The target is the ribonuclease P protein component of Bifidobacterium adolescentis.

Target sequence: MERLKSHRDFVAVLKRRRRVSREDIVVHYLMHDDVVTGDTATVQGRRVGLAVSKAVGNAVTRNAVKRRFRVLARKYESLLPESCDIVLRAKPSAARADFLSLEQQMASCFEAVKRKTASRQ

Starting minibinder sequence: MSEEEKKIFEKLLDKLEDRLDEIVKDYKKEKGGKPLTEEEKEKFIEENDSAFKDFVKAFKESGGKLTDDEAEEIQNDVNGPFYVDVYLN

Structure prediction before any mutation:
């Protein structure tokens, strides 16, 4: 899974205003097929951006949450559609969630994204 | 990165994040909870980019090294919450 590199790509996901939310995680998503023109329309594969604000905690805490999100997103990326961009947003409560809970939530979110987008293909 | 470079990097990064938080707080205070216009959103992006350039400059002046690709990745990591605040709230 590659990373979102530009602010334009990151913002495009957010402007779509499509998301799946669980107790500690929000997944915003953008299907590449929904983009008619531009660089995103020709991108293959899955790309991820993170949003972990200071509401989650101090720098040590935020880095731990980012690392857990990257590990889990990579582990479960096959549950996502093959050609999409996502933004993983941490709710403040993510700092206190145990890893198993975040794992279950991540998998559930990715399955929901795939389910919600399958009816449009 | 050396241990010294890591400490300097983390200190400067924390300053950057504080500056970005203040930019958002100042605008929210002035708007009184009203939605941002597209022009205001673009101004926020410009202020964010300026703050990030200052961070890169300060880190390089301290002896730190960043490639363009590394700087871009850091910018995206730091800016995620800012983009959420600007474009979703």
């Amino acid at each position: 899974m590659e990373r979102l590199k530009s602010h334009r790509d990151f913002v495009a996901v957010l402007k779509r205003r499509r998301r799946v939310s669980r107790e500690d995680i929000v997944v915003h998503y953008l299907m590449h097929d929904d983009v008619v023109t531009g660089d995103t329309a020709t991108v293959q594969g899955r790309r991820v951006g993170l949003a972990v604000s200071k509401a989650v905690g101090n720098a040590v805490t935020r880095n731990a949450v980012k690392r857990r999100f990257r590990v889990l997103a990579r582990k479960y990326e096959s549950l996502l559609p093959e050609s999409c961009d996502i933004v993983l947003r941490a709710k403040p409560s993510a700092a206190r969630a145990d890893f198993l809970s975040l794992e279950q939530q991540m998998a559930s979110c990715f399955e929901a994204v795939k389910r919600k987008t399958a009816s449009r293909q | 990165m050396s241990e010294e470079e890591k400490k300097i990097f983390e200190k400067l990064l924390d300053k950057l994040e504080d500056r970005l938080d203040e930019i958002v707080k100042d605008y929210k205070k002035e708007k009184g909870g009203k939605p941002l216009t597209e022009e205001e959103k673009e101004k926020f992006i410009e202020e964010n980019d300026s703050a990030f350039k200052d961070f890169v400059k300060a880190f390089k002046e301290s002896g730190g090294k960043l490639t363009d690709d590394e700087a871009e990745e850091i910018q995206n990591d730091v800016n995620g919450p800012f983009y959420v605040d600007v474009y979703l709230n």

All structures and binding changes here are predictions from a computational model, and none has been measured.

The first variant puts aspartate in place of the binder's Pro81, a helix 3 residue that rests against target Ala51, Val52 and Ser53. After this swap, the binder is predicted to lose affinity relative to the starting design, which remains the template, the best design so far. The model finds no reliable placement for the variant. A compact, nonpolar ring probably suits this patch better than a carboxylate, which is costly to pull out of water.

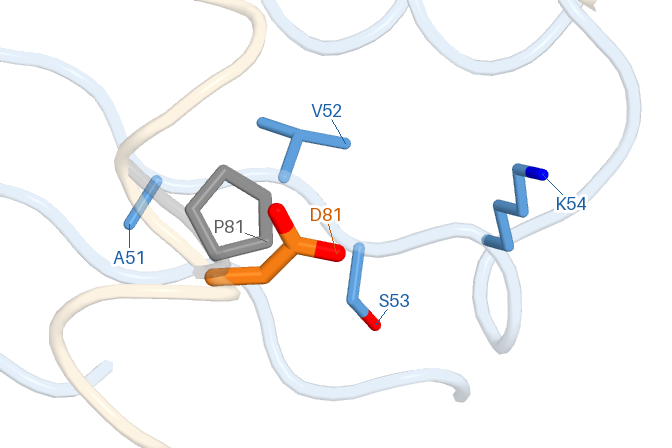
Aspartate (orange) in place of Pro81 (gray), with target Ala51, Val52, Ser53 and Lys54 in blue. Here and below, any dashes link polar atoms that lie close in one sampled model; only those that persist from model to model count as bonds in the text.

Next, aspartate goes in place of both Glu17 and Glu72. In helix 1, Glu17 touches target Lys54 and forms a salt bridge with target Arg62; in helix 3, Glu72 lies against target Lys5. These swaps should make binding weaker. No dependable pose emerges. Both keep the charge, so shorter reach is a plausible cause, though at which position is unclear.

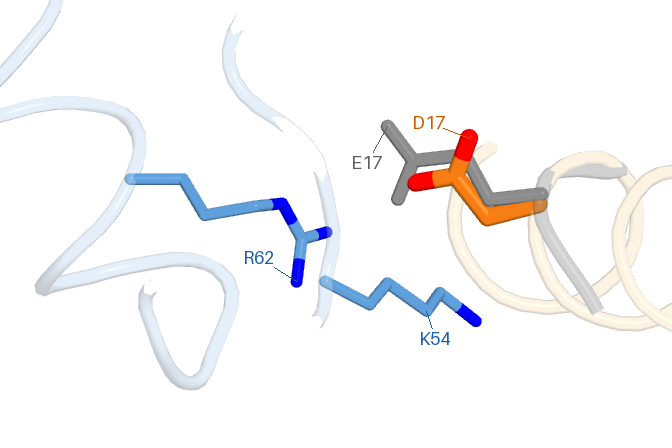
Aspartate in place of Glu17, overlaid on the template's pose, with target Lys54 and Arg62.

In helix 3 we then have glutamine in place of Asn76 and phenylalanine in place of Tyr87. Asn76 hydrogen-bonds to the target's Leu4 backbone and touches its Lys5, while Tyr87 lies on target Val11 and Lys15 and makes a backbone hydrogen bond to target Arg17. The predicted effect on binding is strongly favorable, and this becomes the template. Gln76 gives up the hydrogen bond and lies along target Lys5 and Ser6. Phe87 keeps all the tyrosine's contacts, suggesting that the hydroxyl is dispensable, but neither swap can be credited alone.

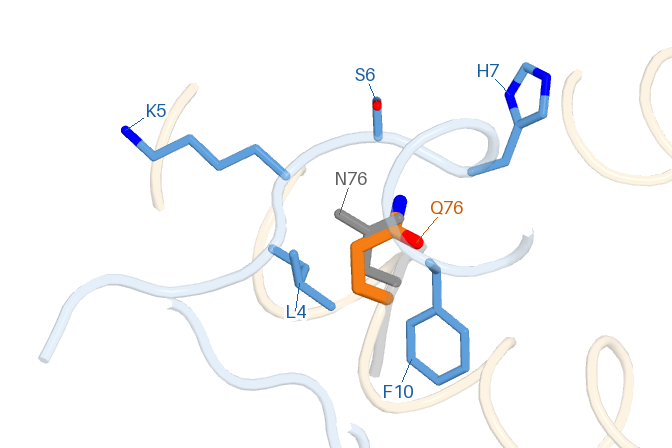
Glutamine in place of Asn76, with target Leu4, Lys5, Ser6, His7 and Phe10.

Glutamine in place of Glu17 neutralizes the binder side chain that pairs with target Arg62. The model predicts a large loss in affinity relative to the template and cannot dock the variant with confidence. Since glutamine is about the size of glutamate, the negative charge is probably what matters.

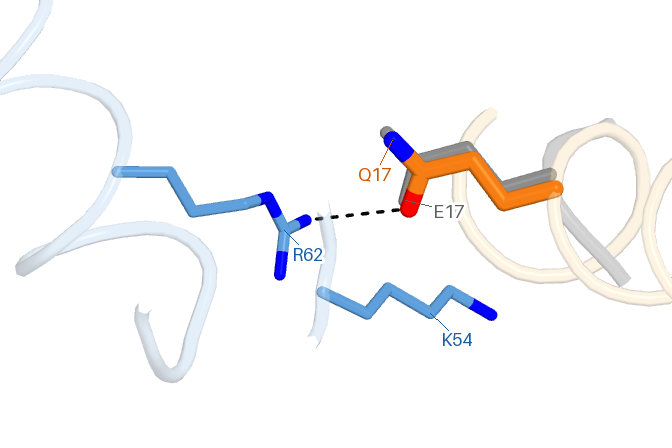
Glutamine in place of Glu17, with target Lys54 and Arg62.

Valine in place of Pro81 comes with threonine in place of Phe87. The proline covers target Ala51 through Ser53, and the phenylalanine meets target Val11, Lys15 and Arg17. Together the swaps should make binding much weaker. The pose is uncertain, but both replace a ring with a small, beta-branched side chain, which may fit these surfaces poorly.

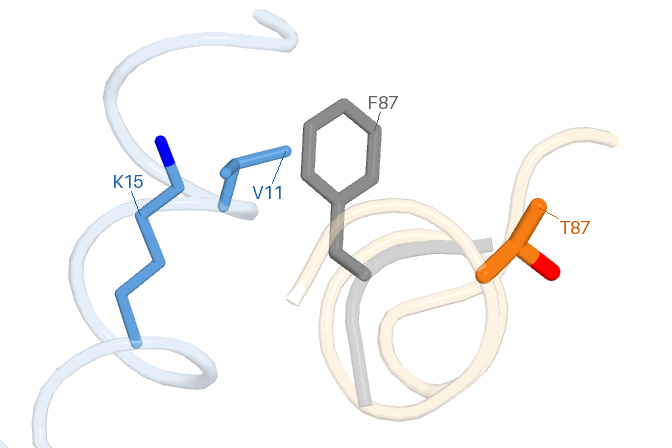
Threonine in place of Phe87, overlaid on the template's pose, with target Val11 and Lys15.

Lysine now goes in place of both Glu4 in helix 1 and Asp69 in helix 3, neither of which holds a steady contact with the target. The computed effect is favorable, and both swaps join the template. The lysines find no lasting partners either, so contacts do not explain the gain.

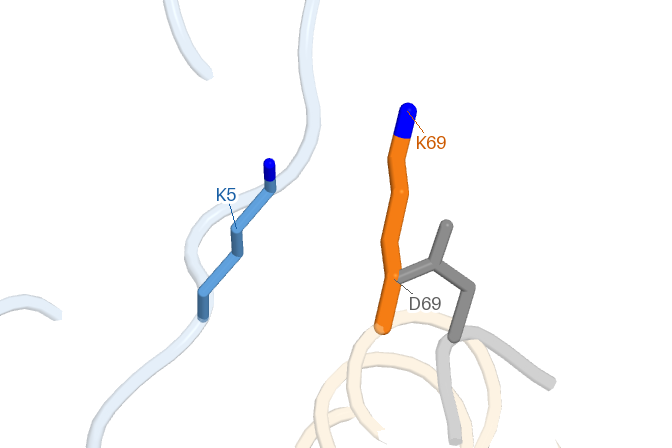
Lysine in place of Asp69, with target Lys5.

The binder's C-terminal loop takes isoleucine in place of Leu88, which touches target Leu14, and glutamine in place of Asn89, which has no regular partner. After these swaps, affinity is expected to fall sharply. Ile88 still meets target Leu14 and adds target His28, while Gln89 stays free. Nothing in those contacts accounts for the loss.

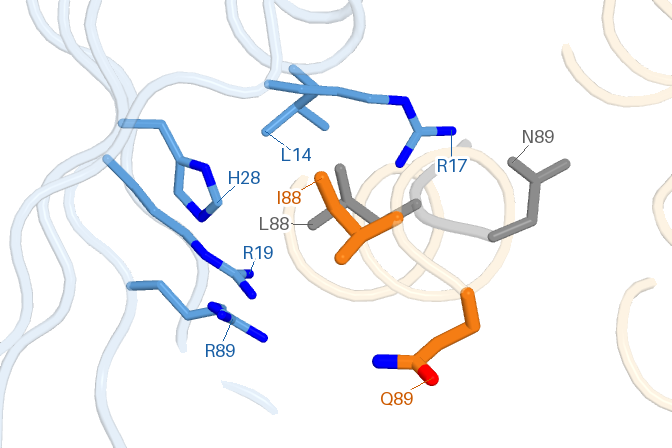
Isoleucine in place of Leu88 and glutamine in place of Asn89, with target Leu14, Arg17 and His28.

Back in helix 3, asparagine goes in place of Gln75, which grazes target His7, and histidine in place of Asp77, which forms a salt bridge with target Arg70. This pair should weaken binding greatly. There is no trustworthy pose to inspect, but a mostly neutral histidine would be a poor partner for arginine, making the lost charge the likelier cause.

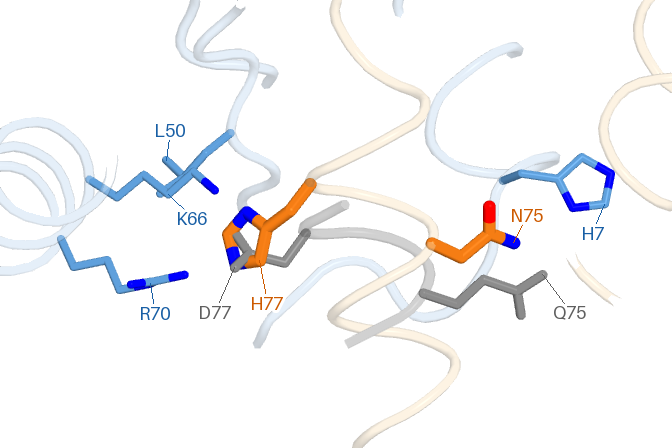
Histidine in place of Asp77 and asparagine in place of Gln75, with target His7, Lys66 and Arg70.

Tryptophan in place of Asn89 enlarges the binder's terminal residue, which has no stable target contact. The modelled effect is unfavorable. The tryptophan finds no partner, and elsewhere target His7 loses its hydrogen bonds to binder Asp49 and Tyr83, along with its packing against Asp49. The cost may therefore be indirect, through a shift in how the binder sits.

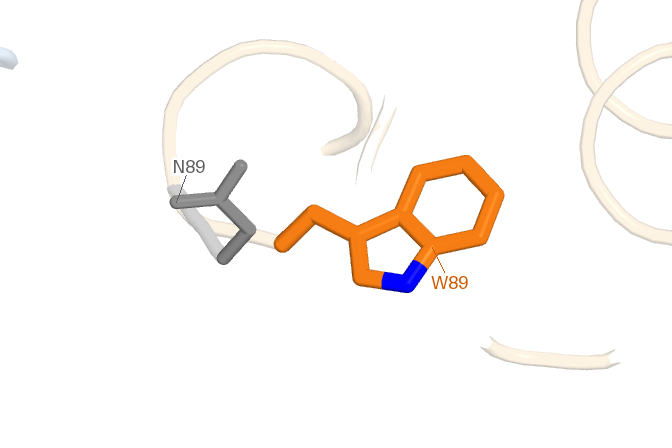
Tryptophan in place of Asn89, with no target residue near enough to draw.

Aspartate in place of Tyr83 changes a helix 3 residue that hydrogen-bonds to target His7 and nestles against target His7, Phe10 and Val11. The binder is predicted to show a large loss in affinity. Asp83 keeps the hydrogen bond but no longer reaches Val11. Binder Asp49, Gln76 and Phe87 also lose some packing, and although binder Asn79 picks up His7, binder Lys41 comes close to the like-charged target Lys15. The aromatic ring seems to provide hydrophobic coverage that a hydrogen bond cannot replace.

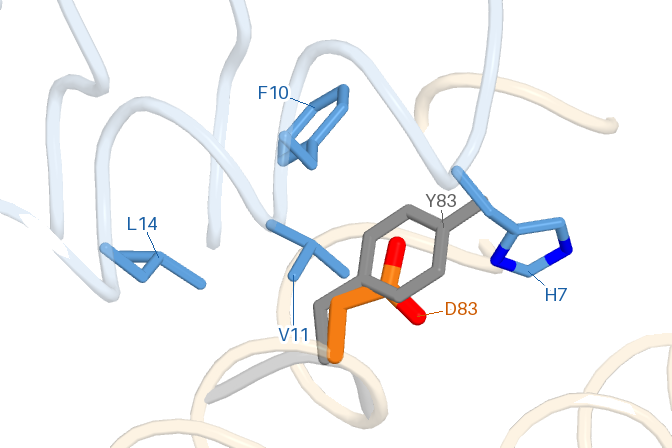
Aspartate in place of Tyr83, with target His7, Phe10, Val11 and Leu14.

Another helix 3 variant has tyrosine in place of Glu72, which now only brushes target Lys5, and alanine in place of Val84, which sits against target Leu14 and Arg89. These swaps should make binding far weaker. Tyr72 spreads over target Leu4 through Ser6, hydrogen-bonding to the backbone, and binder Leu88 gains target His28. But Ala84 makes only glancing contacts, binder Asp49 lets go of target His7, and binder Gln76 leaves target Lys5. Losing the valine's bulk may outweigh the new contacts, or the tyrosine may itself disturb the fit.

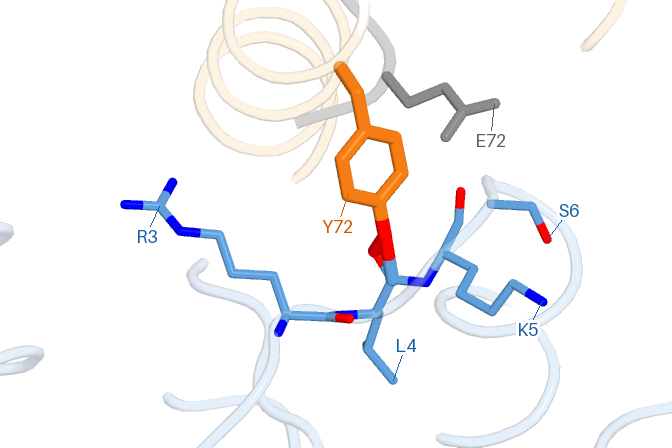
Tyrosine in place of Glu72, with target Arg3, Leu4, Lys5 and Ser6.

Glutamate in place of Lys25, a helix 1 residue without a steady partner, is paired with proline in place of Gln76, which here lies along target Leu4, Lys5 and Ser6. The predicted effect is strongly unfavorable. Pro76 retains only Lys5, and binder Asp49 and Tyr83 lose their hydrogen bonds to target His7. Proline lacks a backbone amide hydrogen and may distort this turn of helix 3, though the charge reversal could contribute.

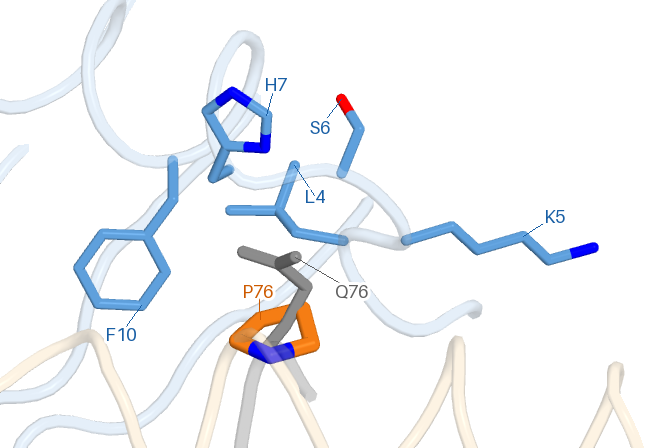
Proline in place of Gln76, with target Leu4, Lys5, Ser6 and His7.

Next come glutamate in place of Asp77, the partner of target Arg70, and tyrosine in place of Pro81, over target Ala51 through Ser53. Computed affinity drops well below the template's. Glu77 keeps its salt bridge and adds another to target Arg3, but Tyr81 touches only Ser53. Binder Tyr83 and Phe87 also come off target Val11 and Lys15, respectively. The bulky tyrosine is the likelier culprit, consistent with the earlier losses whenever this proline is replaced.

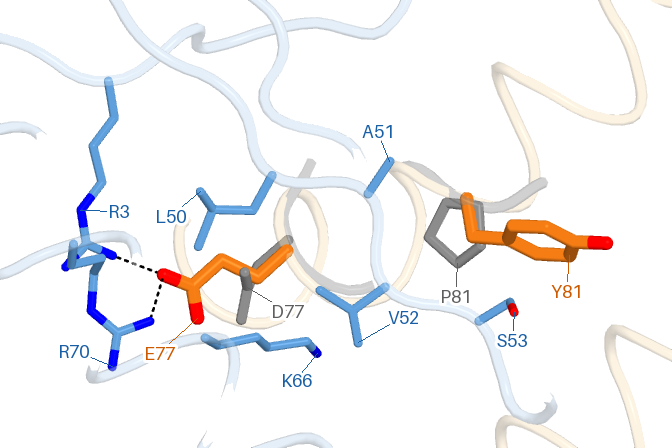
Glutamate in place of Asp77 and tyrosine in place of Pro81, with target Arg3, Ala51, Val52, Ser53 and Arg70.

Glutamate in place of Asp14 lengthens a helix 1 residue that pairs with target Lys54 in the starting design but has no persistent contact in the template. This swap should make binding tighter, and it is carried forward. Glu14 has no steady target contact either, leaving the gain unexplained at the interface. Glutamate's greater preference for helices is one possible reason.

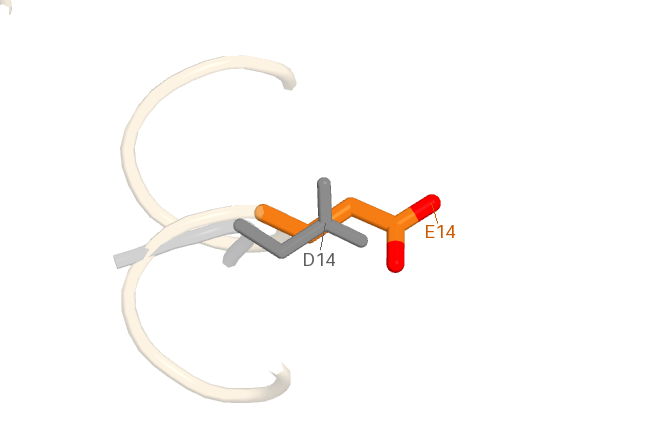
Glutamate in place of Asp14, with no target residue near enough to draw.

In helix 2, glutamate in place of Asp49 lengthens a side chain that both leans on target His7 and hydrogen-bonds to it. The modelled effect is strongly unfavorable. Glu49 keeps the hydrogen bond but loses the packing, and binder Tyr83 loses its own bond to His7. The arrangement around this histidine appears too closely fitted for an extra methylene.

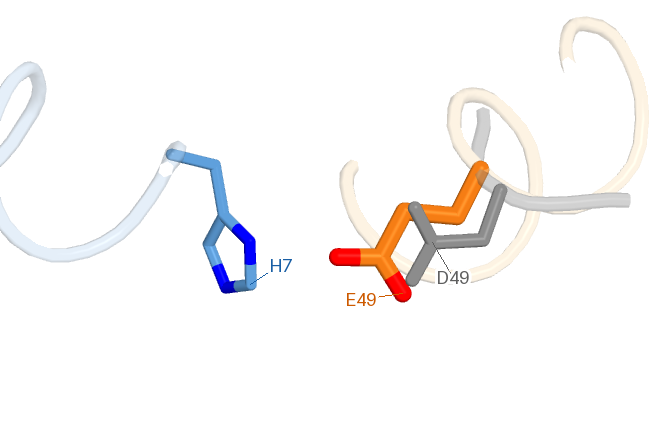
Glutamate in place of Asp49, with target His7.

Helix 3 then takes aspartate in place of Glu73, which lies against target Arg3 in a salt bridge, and serine in place of Gln76, which touches target Lys5 and Ser6. The binder is expected to lose affinity relative to the template. Asp73 preserves the Arg3 contacts, Ser76 trades the glutamine's packing for a hydrogen bond to the target's Leu4 backbone, and binder Glu72 gains packing and a salt bridge with target Lys5. Serine thus echoes the original asparagine, hinting that glutamine's reach is worth more than that bond, although no variant isolates it.

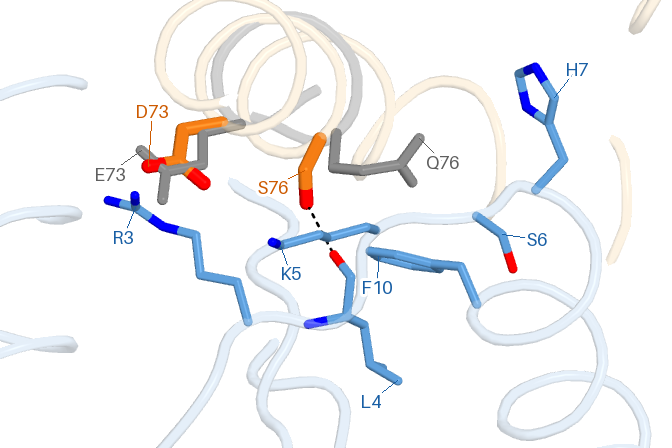
Serine in place of Gln76 and aspartate in place of Glu73, with target Arg3, Leu4, Lys5 and Ser6.

Glutamine in place of Asn48, a helix 2 residue touching target His7, comes with aspartate in place of Phe87, which lies on target Val11 and Lys15 and has a backbone hydrogen bond to target Arg17. These swaps should make binding much weaker. The model settles on no convincing pose. Losing the ring beside Val11 is a plausible cause, as in the threonine variant, but a disturbance at His7 could also matter.

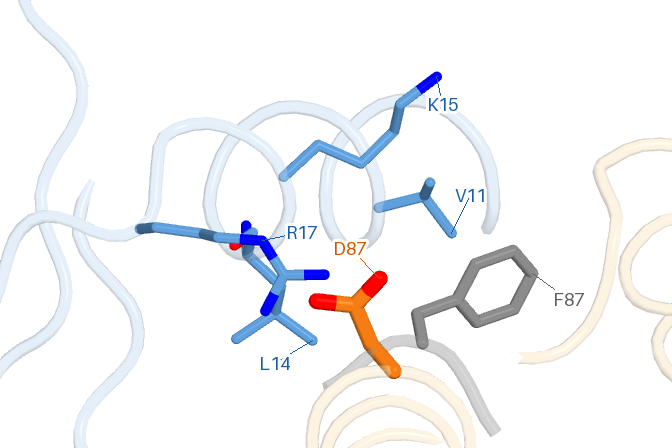
Aspartate in place of Phe87, with target Val11, Leu14, Lys15 and Arg17.

The best design overall carries Lys4, Glu14, Lys69, Gln76 and Phe87. It has a confidently modelled interface and is predicted to bind far better than the starting design.

Final sequence: MSEKEKKIFEKLLEKLEDRLDEIVKDYKKEKGGKPLTEEEKEKFIEENDSAFKDFVKAFKESGGKLTDKEAEEIQQDVNGPFYVDVFLN

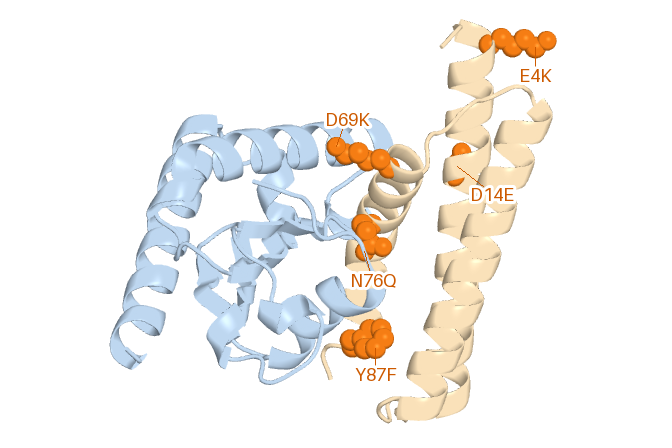
The final complex, with the target in pale blue, the binder in pale orange and the changed side chains as orange spheres.

The predictions favor a binder whose helix 3 supplies most of the packing. That means proline at 81 against target Ala51 through Ser53, tyrosine at 83 over target His7, Phe10 and Val11, and an aromatic ring at 87 on target Val11 and Lys15. Valine at 84 and leucine at 88 cover target Leu14, and glutamine at 76 runs along target Lys5 and Ser6, though the evidence for these and for 87 comes from paired swaps. From helix 2, a short aspartate at 49 joins binder Tyr83 in holding target His7.

Around that core, the model favors acids facing the target's basic residues: binder Glu17 opposite Arg62, binder Glu73 and Asp77 opposite Arg3, and Asp77 also opposite Arg70. Binder Asp18 and Asp21 pair with target Lys54, and binder Glu38 with target Lys15, but these are untested. The predictions argue against neutralizing the acids at 17 and 77, trading the interface rings for small polar side chains, lengthening the aspartate at 49 or putting proline at 76.